A walk along one face of a TIGR00296 family protein, substitution by substitution

The target is a TIGR00296 family protein, and the binder is a 72-residue helical miniprotein.

Target sequence: MLTEEQGEFLVKLARRIIESFVRNEKIEKPKNIKPFMNEKRGVFCTLTKNGKLRGCIGLPYPTHKLVDAVVEAAVGSTQDPRFPSVTEDELKDIKIEISVLTTPKKIDATGEEILEKIKPKEDGLIIKYGFNQGLFLPQVWEELPNKTEFLDHLCLKAGLAPGYWKKPGVEFYGFRVQAFKEK

Starting binder sequence: ETLRERTIRLGKEALRRNGLPQELIDIFERLVRRTRNLRSVYNLAKVLLRPDIKISEKTVRFINKHFFGDRQ

This is the structural model for those sequences.
């Protein structure tokens, strides 16, 4: 779990990276690297403009150092395919949120046992079957509060048919999210 | 023709042949064109091309909202 100070650092880093990128200035990583920055973590960067979603891009799997993931997610959030690219004149109206994912932990469950092991609104979930893999953040529960619907759509996200979460050999991993909002 | 351009062209043809709604075809093109996560493109295509899967309007809106943010 990151401290409030560490979260604030990541948000300020994201702001600086976004502004440099949008202004076509060089991107500079932090000079004073702390141990938490080198931990491999999933990250999302969410931009809102006047209270509405403006972009949300992340690297959900813990394959990058946290500092590198924040830089990439921040730049990516300005280039979200759902929206036009962020412009310099928008920067004053944008608020940044950095979401840091906990390291996923395998859930000891087979088939329908998963229904008893997941907590709506709290758990992020990964489904994995061979090369098929999909992930939902905890916030997805707001739109899919029913566990069966959530799992069926997670299957679709992973390229699997609805109901596939019931099959033997399917793995589940749970995680939580710490969100840090720009003041 | 780049790999990305070929993927869009061939993918759209396959989706049209299977009778999928234009909205889903547009989502596919937007995903291939703008995402850096080819696995997500492949996963979506696998679902869209299965003859045993019916995709509701609710699920189309959900795909449009939630399938674009992962860069892995």
């Amino acid at each position: 779990m990151l401290t409030e100070e560490q979260g604030e650092f990541l948000v300020k880093l994201a702001r600086r990276i976004i502004e440099s990128f949008v202004r076509n200035e060089k991107i500079e990583k932090p000079k004073n690297i702390k141990p938490f920055m080198n931990e491999k973590r999933g990250v999302f960067c969410t931009l809102t403009k006047n209270g509405k979603l403006r972009g949300c891009i992340g690297l959900p799997y813990p394959t990058h150092k946290l500092v590198d993931a924040v830089v990439e997610a921040a730049v990516g959030s300005t280039q979200d395919p759902r929206f036009p690219s962020v412009t310099e004149d928008e920067l004053k109206d944008i608020k940044i949120e950095i979401s840091v994912l906990t390291t996923p932990k395998k859930i000891d469950a087979t088939g329908e046992e998963i229904l008893e092991k997941i907590k709506p609104k709290e758990d992020g979930l990964i489904i994995k079957y061979g090369f098929n893999q999909g992930l939902f953040l905890p916030q997805v529960w707001e739109e899919l509060p029913n566990k069966t619907e959530f799992l069926d759509h997670l299957c679709l996200k992973a390229g699997l048919a609805p109901g596939y979460w019931k099959k033997p050999g399917v793995e589940f991993y749970g995680f939580r999210v710490q969100a840090f909002k720009e003041k | 023709e780049t790999l990305r351009e070929r993927t869009i062209r061939l993918g759209k043809e396959a989706l049209r042949r299977n009778g999928l709604p234009q909205e889903l075809i547009d989502i596919f093109e937007r995903l291939v064109r703008r995402t850096r996560n080819l696995r997500s493109v492949y996963n979506l295509a696998k679902v869209l091309l299965r003859p045993d899967i019916k995709i509701s309007e609710k699920t189309v809106r959900f795909i449009n909202k939630h399938f674009f943010g992962d860069r892995q």

The site on the target is a mixed surface. Phe136, Val140, Leu144 and Leu156 offer nonpolar contacts, with Glu143 and His153 among them. To one side lie Pro81 and Arg82; to another, the loop from Lys157 to Pro162. The strand residues Cys56 to Leu59 present an exposed backbone edge.

The starting binder meets this surface with helices 2, 3 and 4 and its C-terminal tail. In helix 2, Arg30 and Arg34 lie against target Pro81. In helix 3, Asn43 and Val47 face the target's 156–159 stretch. In helix 4, Phe62 sits among target Phe136, Val140, Leu144 and His153, while Lys65 forms a salt bridge with target Glu143. In the tail, Gly69 and Arg71 pair backbone to backbone with target Gly58, and Asp70 forms a salt bridge with target Lys157.

The structures and binding effects described here are all computed estimates, not measurements, and would need to be confirmed by experiment. Each design is compared with the parent, meaning the best design so far.

1. The first design carries Ser40Gln, in helix 3. Its predicted effect on target engagement is an improvement over the parent. Ser40 makes no lasting contact with the target. Gln40 rests on target Ala158, and its side chain hydrogen-bonds to the backbone of target Gln133 and Lys157. A likely reason is size: the longer polar side chain can reach groups that serine cannot. Elsewhere, binder Arg36 gains a salt bridge with target Glu72, while Ile53 loses its packing on target Pro162. Ser40Gln is carried forward.

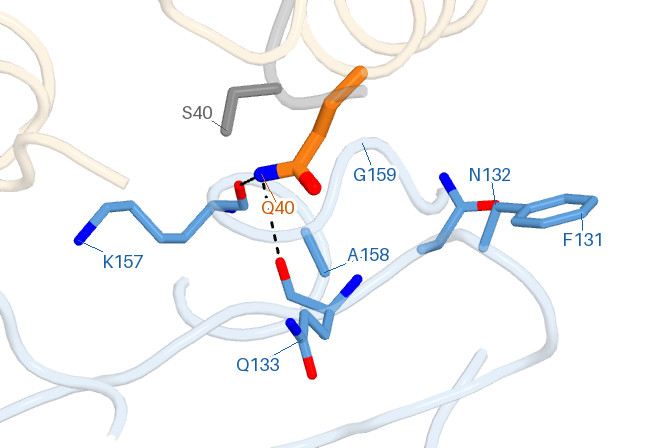
Close-up of Ser40Gln, with the old side chain in gray, the new one in orange and target residues, including Gln133, Lys157 and Ala158, in blue. The close-ups each come from a single predicted structure, whose polar contacts are dashed; some don't hold up in repeat predictions, and the text doesn't count them.

2. The next design combines Ile53Arg, in the loop after helix 3, with Asn64Lys, in helix 4. For binding to the target, the pair is predicted to be strongly harmful. Ile53 lies at the margin of target Ala161 and Pro162; Arg53 has only a marginal contact with target Leu156. Lys64 gains a hydrogen bond from its own backbone to target Arg82, but Gln40 loses all its listed contacts. Added positive charge may suit neither place, one being nonpolar and the other next to an arginine, though the two substitutions cannot be separated. The parent is unchanged.

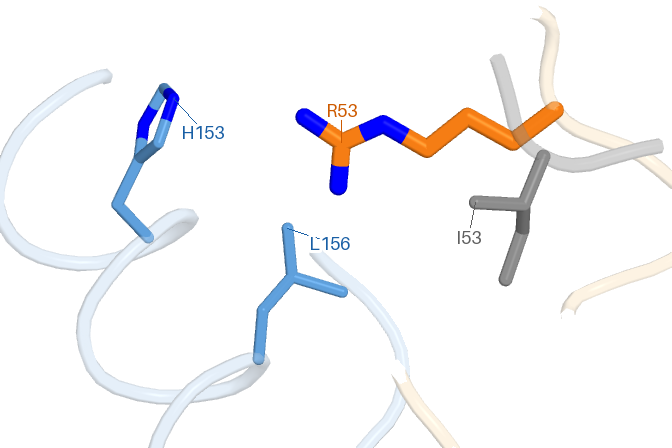
Close-up of Ile53Arg, with target His153 and Leu156 drawn.

3. This design has the single substitution Gln72His, at the end of the tail. Regarding the target, it is predicted to be a worse binder than the parent. Gln72 packs on target Leu59, Pro60 and Tyr61, and its side chain hydrogen-bonds to the backbone of Tyr61 and to Thr63. His72 keeps only the packing on Tyr61. The ring probably cannot replace the reach of the flexible amide side chain. Binder Thr59 also loses its packing on target His153. The parent stays as it was.

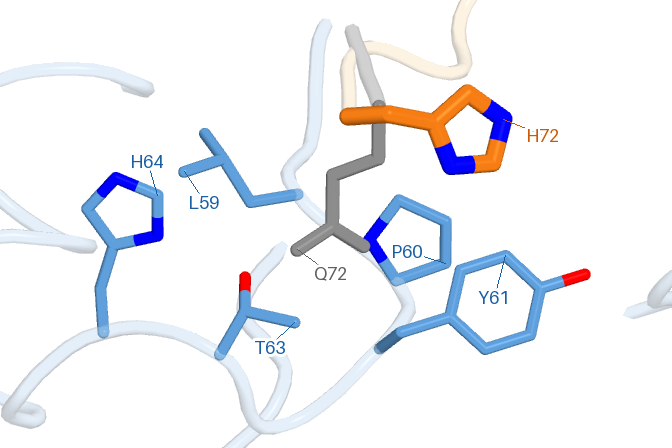
Close-up of Gln72His, with target Leu59, Pro60, Tyr61, Thr63 and His64 drawn.

4. Two neighboring tail residues change together here: Arg71Gln/Gln72Leu. The predicted effect on target engagement is a reduction relative to the parent. Arg71 packs on target Ile57 and Leu59 and pairs through its backbone with target Gly58; Gln71 holds none of this steadily. Leu72 likewise loses the contacts of Gln72. Leucine cannot form side-chain hydrogen bonds, which may account for part of the loss, but the shares of the two substitutions are unknown. Asp70 gains packing on target Phe44. The parent is kept.

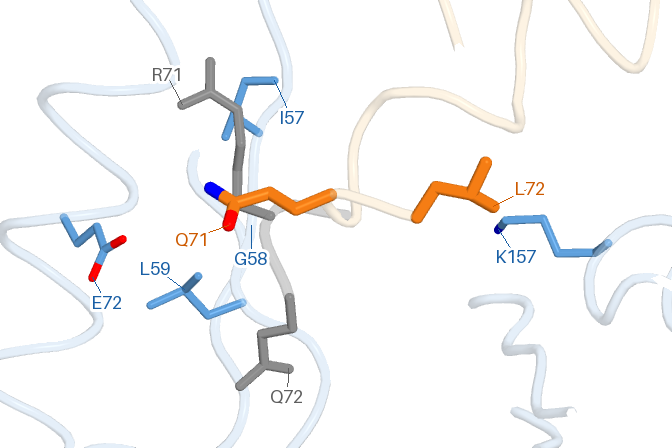
Close-up of Arg71Gln and Gln72Leu, with target Ile57, Gly58, Leu59, Glu72 and Lys157 drawn.

5. Phe62Met, in helix 4, is joined with Asp70Asn, in the tail. For binding to the target, this pair is predicted to be very harmful. In the parent, Phe62 packs on target Phe136, Val140, Leu144 and His153, while Asp70 packs on target Pro60 and forms a salt bridge with Lys157. The variant's placement on the target is too uncertain for its new contacts to be read. Asparagine has no charge with which to keep that salt bridge, and methionine lacks the aromatic ring, so either change could contribute. Neither is carried forward.

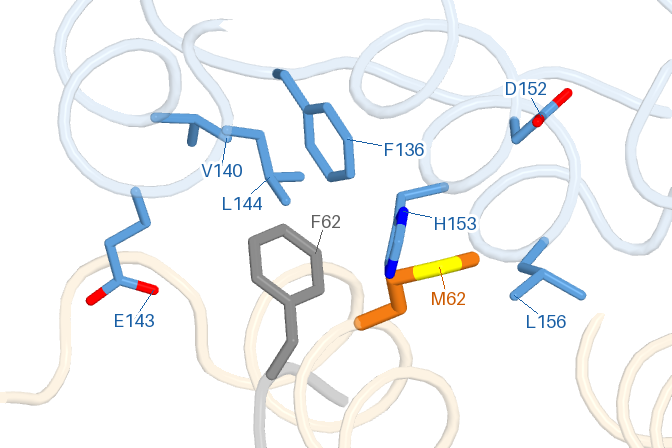
Close-up of Phe62Met, with target Phe136, Val140, Glu143, Leu144, Asp152, His153 and Leu156 drawn.

6. Arg34Tyr, in helix 2, is paired with Arg71Met, in the tail. Regarding the target, the variant is predicted to be a worse binder than the parent. Tyr34 still packs on target Pro81, as Arg34 does. Met71, however, loses both the packing on target Ile57 and Leu59 and the backbone pairing with Gly58. Nearby, Gln72 loses contacts with target Leu59 and Thr63. The weakened tail is the more visible change and may explain the result, though the design does not isolate it. The parent remains.

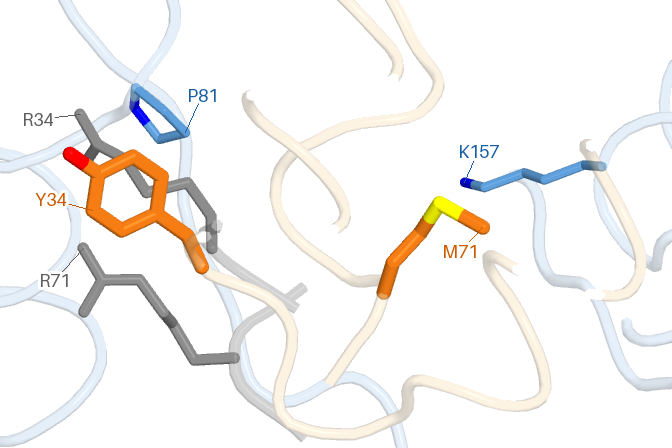
Close-up of Arg34Tyr and Arg71Met, with target Pro81 and Lys157 drawn.

7. Three substitutions arrive together: Leu44Glu in helix 3, Ile53Trp in the following loop and Phe67Gln just after helix 4. The predicted effect on target engagement is a large reduction relative to the parent. Leu44 packs on target Leu156, and Phe67 on target Phe136, Leu156 and Lys157; Ile53 makes only slight contact. No reliable placement emerges for the new side chains. Placing charged and polar groups against a largely nonpolar patch is a plausible cause, but the blame cannot be divided among the three. The parent is retained.

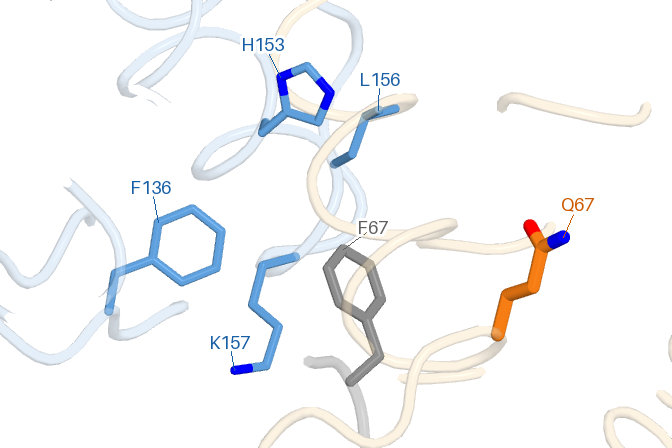
Close-up of Phe67Gln, with target Phe136, His153, Leu156 and Lys157 drawn.

8. Asn37Asp, in the loop before helix 3, accompanies Leu44Gln. For binding to the target, the combination is predicted to be strongly harmful. Asn37 makes only a fringe contact with target Phe131, whereas Leu44 packs on target Leu156. The modelled placement is again too uncertain to show what replaces them. A polar glutamine is a poor match for a leucine neighbor, which may matter here, although Asn37Asp cannot be excluded. The parent does not change.

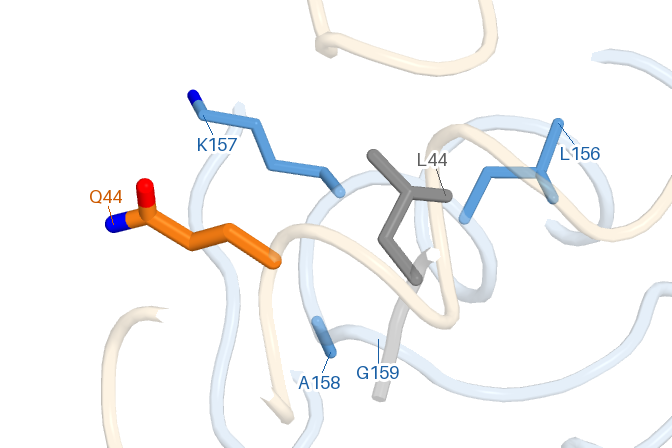
Close-up of Leu44Gln, with target Leu156, Lys157, Ala158 and Gly159 drawn.

9. Arg16Glu, in helix 1, is combined with Asn64Leu, in helix 4. Regarding the target, this variant is predicted to be a better binder than the parent. Position 16 has no lasting target contact before or after, and residue 64 stays at the edge of target Arg82 in both forms. Elsewhere, Ile53 gains packing on target Ala161 and Pro162, while Gln40 loses Ala158 and Leu44 loses Leu156. These mixed shifts do not clearly explain the gain. Both substitutions are carried forward.

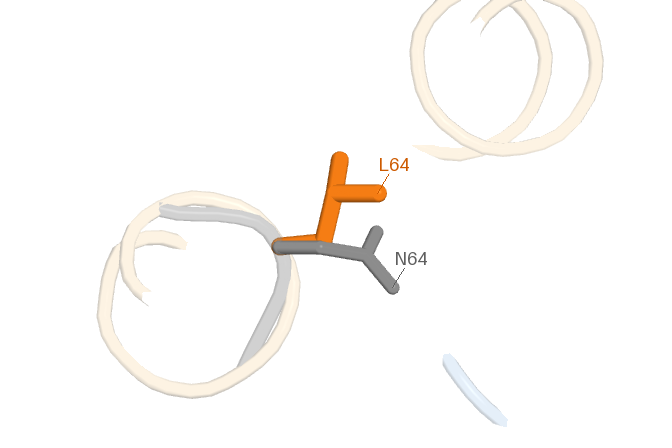
Close-up of Asn64Leu, with no target residue close enough to be drawn.

10. This design joins Arg6Lys in helix 1, His66Asn in helix 4 and Gly69Gln in the tail. The predicted effect on target engagement is an improvement over the parent. Residue 6 does not touch the target in either form, and Asn66 keeps the hydrogen bond that His66 makes to target Glu143. Gln69 preserves the backbone pairing with target Gly58 and adds packing on target Cys56 and Arg82. Glycine has no side chain to offer, so the added contact is a reasonable, though unisolated, explanation. All three substitutions join the parent.

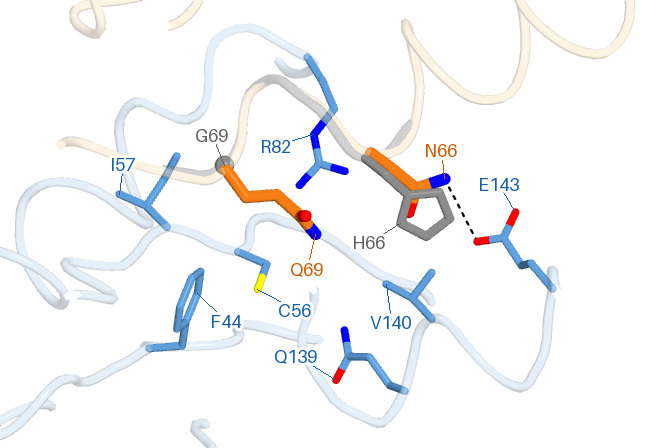
Close-up of His66Asn and Gly69Gln, with target Phe44, Cys56, Ile57, Arg82, Gln139, Val140 and Glu143 drawn.

11. Lys46Arg, in helix 3, is tested with Arg71Tyr, in the tail. For binding to the target, the pair is predicted to be inconsequential. Lys46 hydrogen-bonds to target Asn132; Arg46 instead bonds through its side chain to the backbone of target Gly159. Tyr71 keeps the packing on target Ile57 and Leu59 and the backbone pairing with Gly58, and adds Gly76. A large aromatic side chain seems able to stand in for arginine here. The pair is not carried forward.

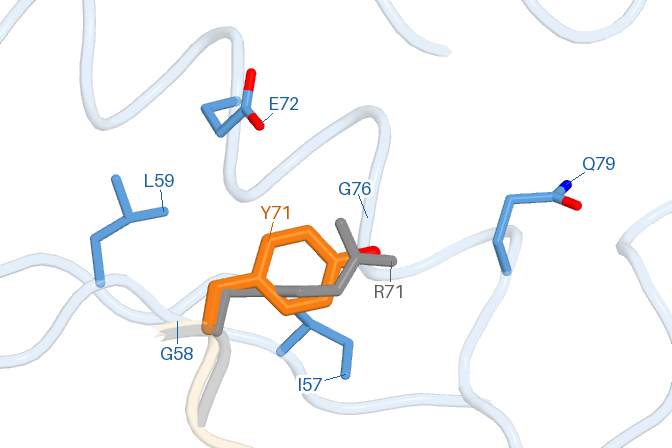
Close-up of Arg71Tyr, with target Ile57, Gly58, Leu59, Glu72, Gly76 and Gln79 drawn.

12. Thr2Ser is a small substitution near the N-terminus. Regarding the target, the variant is predicted to be about as good a binder as the parent. Neither threonine nor serine touches the target steadily, and the two are chemically similar, which fits the flat result. Binder Arg39 loses a side-chain hydrogen bond to the backbone of target Phe131, with no evident penalty. The parent stays in place.

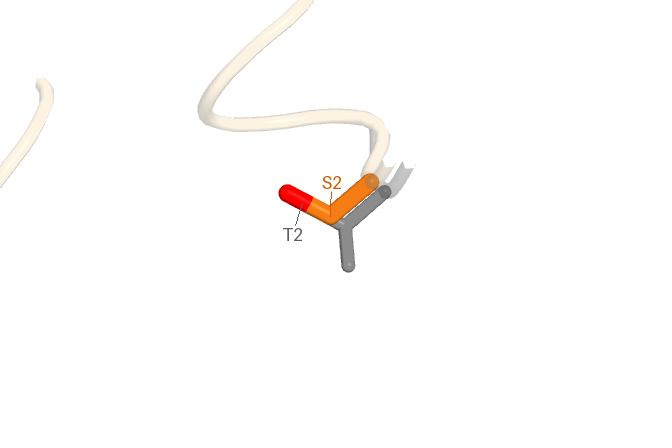
Close-up of Thr2Ser, with no target residue close enough to be drawn.

13. Ile27Glu and Arg34Lys both fall in helix 2. Their predicted effect on target engagement is an improvement over the parent. Residue 27 has no steady target contact in either form, and Lys34 packs on target Pro81 just as Arg34 does. Around them, Arg30 gains a side-chain hydrogen bond to the backbone of Pro81, Leu44 regains Leu156 and Val47 reaches Leu160, while Gln40 and Asn43 each lose a hydrogen bond to the backbone of Lys157. The contacts give no clean reason for the gain. Both substitutions are carried forward.

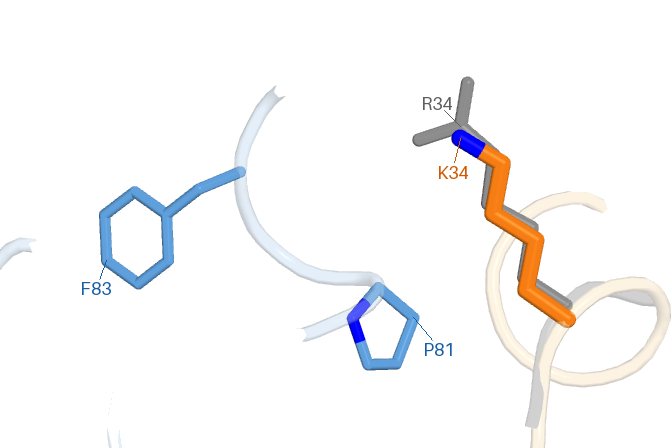
Close-up of Arg34Lys, with target Pro81 and Phe83 drawn.

14. Arg30Ala, in helix 2, is paired with Phe67Met, after helix 4. For binding to the target, the two together are predicted to be inconsequential. Ala30 gives up the hydrogen bond to the backbone of target Pro81. Met67 still packs on target Phe136 and Lys157, exchanging Leu156 for His153. Methionine is also large and nonpolar, which probably lets it fill much the same role as phenylalanine. The parent is unchanged.

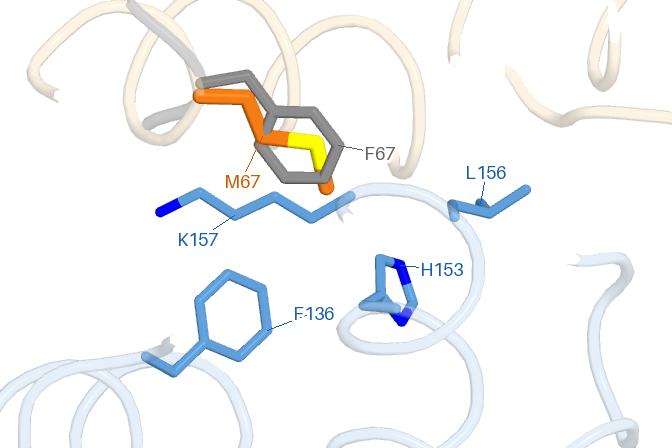
Close-up of Phe67Met, with target Phe136, His153, Leu156 and Lys157 drawn.

15. Arg30Gln and Leu31Phe, in helix 2, come with Gln40Thr, in helix 3. Regarding the target, this variant is predicted to be a worse binder than the parent. All three positions lose their steady contacts: Arg30 with the backbone of target Pro81, Leu31 with Pro81 and Arg82, and Gln40 with Lys157. Asn43 gains contacts with target Lys157, Ala158 and Gly159, but Leu44 and Val47 lose some. Threonine may simply be too short at position 40, yet Leu31Phe could matter as much. None of the three is kept.

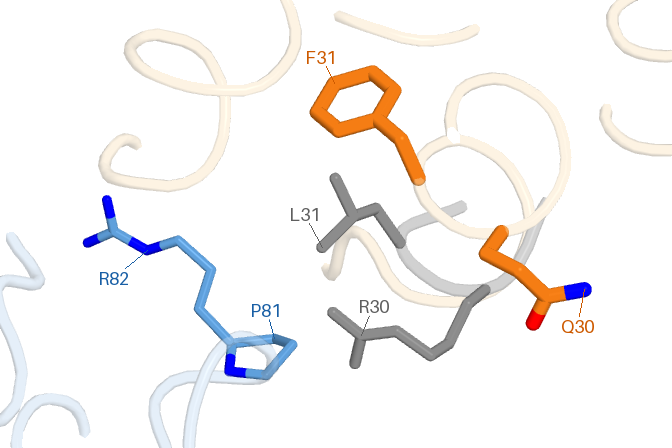
Close-up of Arg30Gln and Leu31Phe, with target Pro81 and Arg82 drawn.

16. Phe68Ser stands alone, in the tail. The predicted effect on target engagement is a large reduction relative to the parent. Phe68 only grazes target Ile57 and Pro81, and Ser68 keeps just the brush with Ile57. More is lost nearby: Arg30 drops its hydrogen bond to the backbone of Pro81, and Leu31 its packing on Pro81 and Arg82. Losing a large aromatic group may disturb this whole corner, though the direct contacts alone seem too slight to explain so big a drop. The parent remains.

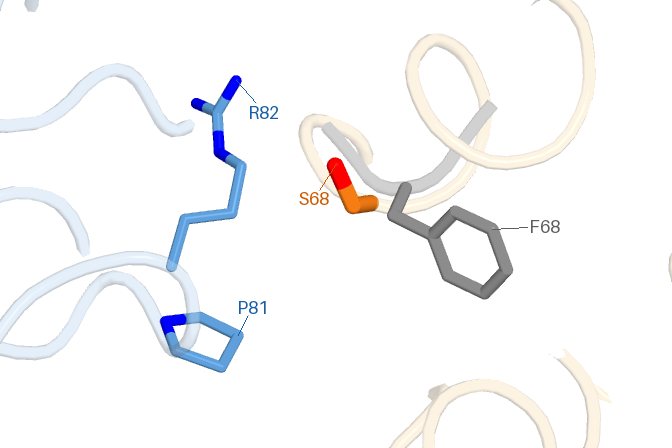
Close-up of Phe68Ser, with target Pro81 and Arg82 drawn.

17. Arg30Gln appears again, now with Val47Thr in helix 3. For binding to the target, the pair is predicted to be inconsequential. Gln30 loses the hydrogen bond to the backbone of target Pro81. Val47 packs on target Gly159, Leu160 and Ala161; Thr47 replaces that packing with a side-chain hydrogen bond to the backbone of Gly159. The two side chains are similar in size, and the new polar contact may offset the lost packing. The parent is kept.

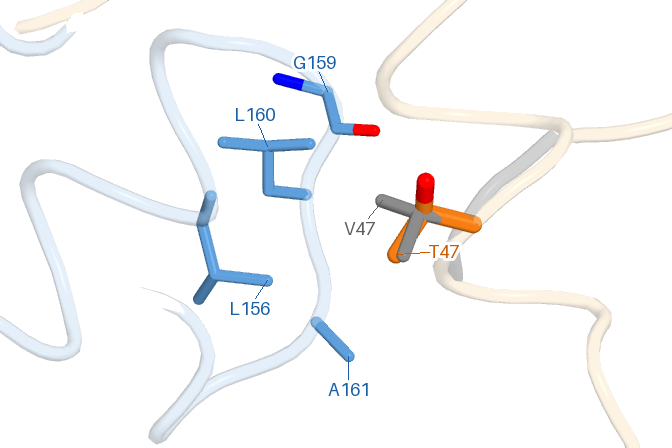
Close-up of Val47Thr, with target Leu156, Gly159, Leu160 and Ala161 drawn.

18. Arg50Gln lies in the loop after helix 3. Regarding the target, the variant is predicted to be about as good a binder as the parent. Both side chains touch only the fringe of target Ala161, so removing the positive charge probably changes little at this edge. The substitution is not carried forward.

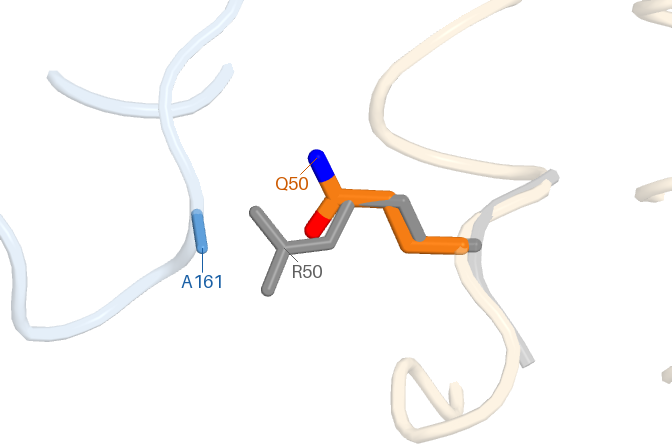
Close-up of Arg50Gln, with target Ala161 drawn.

The best design is therefore the parent established by Ile27Glu/Arg34Lys. It also carries Ser40Gln, Arg16Glu, Asn64Leu, Arg6Lys, His66Asn and Gly69Gln, and it is predicted to be a far better binder than the starting design.

Final binder sequence: ETLREKTIRLGKEALERNGLPQELIDEFERLVRKTRNLRQVYNLAKVLLRPDIKISEKTVRFILKNFFQDRQ

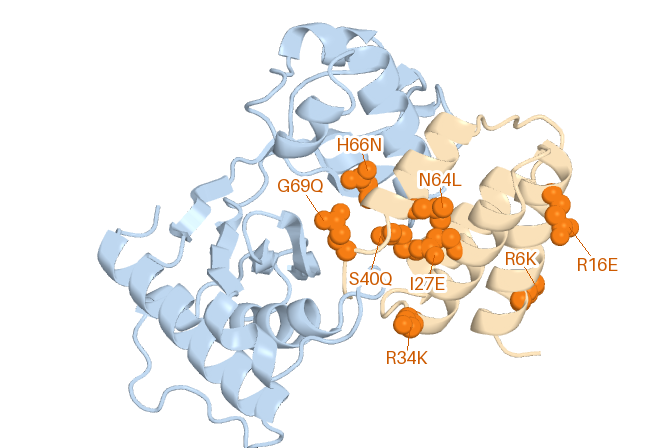
The whole final complex, with the target in pale blue, the binder in pale orange and the side chains that differ from the start shown as orange spheres.

What this target wants from a binder

The predictions favor a nonpolar core with polar contacts around it. At the core, binder Phe62, Leu44 and Phe67 meet target Phe136, Val140, Leu144 and Leu156. Position 67 seems to accept methionine as well as phenylalanine. Polar or charged replacements at 44 and 67 appear only in designs that fall sharply, always alongside other changes, so caution there is sensible rather than proven. The same doubt applies to Phe62.

Around the core, position 40 favors a long polar side chain: glutamine is the clearest single gain. Lys65 and Asn66 both engage target Glu143, and Asp70 pairs with target Lys157; keeping these matched charges and polar contacts is reasonable, though no substitution tests any of them alone. At position 34, lysine or arginine can rest on target Pro81.

In the tail, the backbone pairing with target Gly58 looks worth protecting. Position 69 can carry glutamine, and position 71 favors arginine or tyrosine over glutamine or methionine, with the caveat that each was tried in company. Phe68 should stay large and aromatic rather than become serine, despite its modest contacts. Histidine at 72 was unfavorable in the early parent, but Gln72 has no steady contact in the final model, so that lesson is less secure.

Arg30 and Arg50 look more forgiving, as does Val47 when replaced by threonine. What the predictions advise against is polar groups facing the nonpolar core, a shortened side chain at 68, and changes that loosen the tail.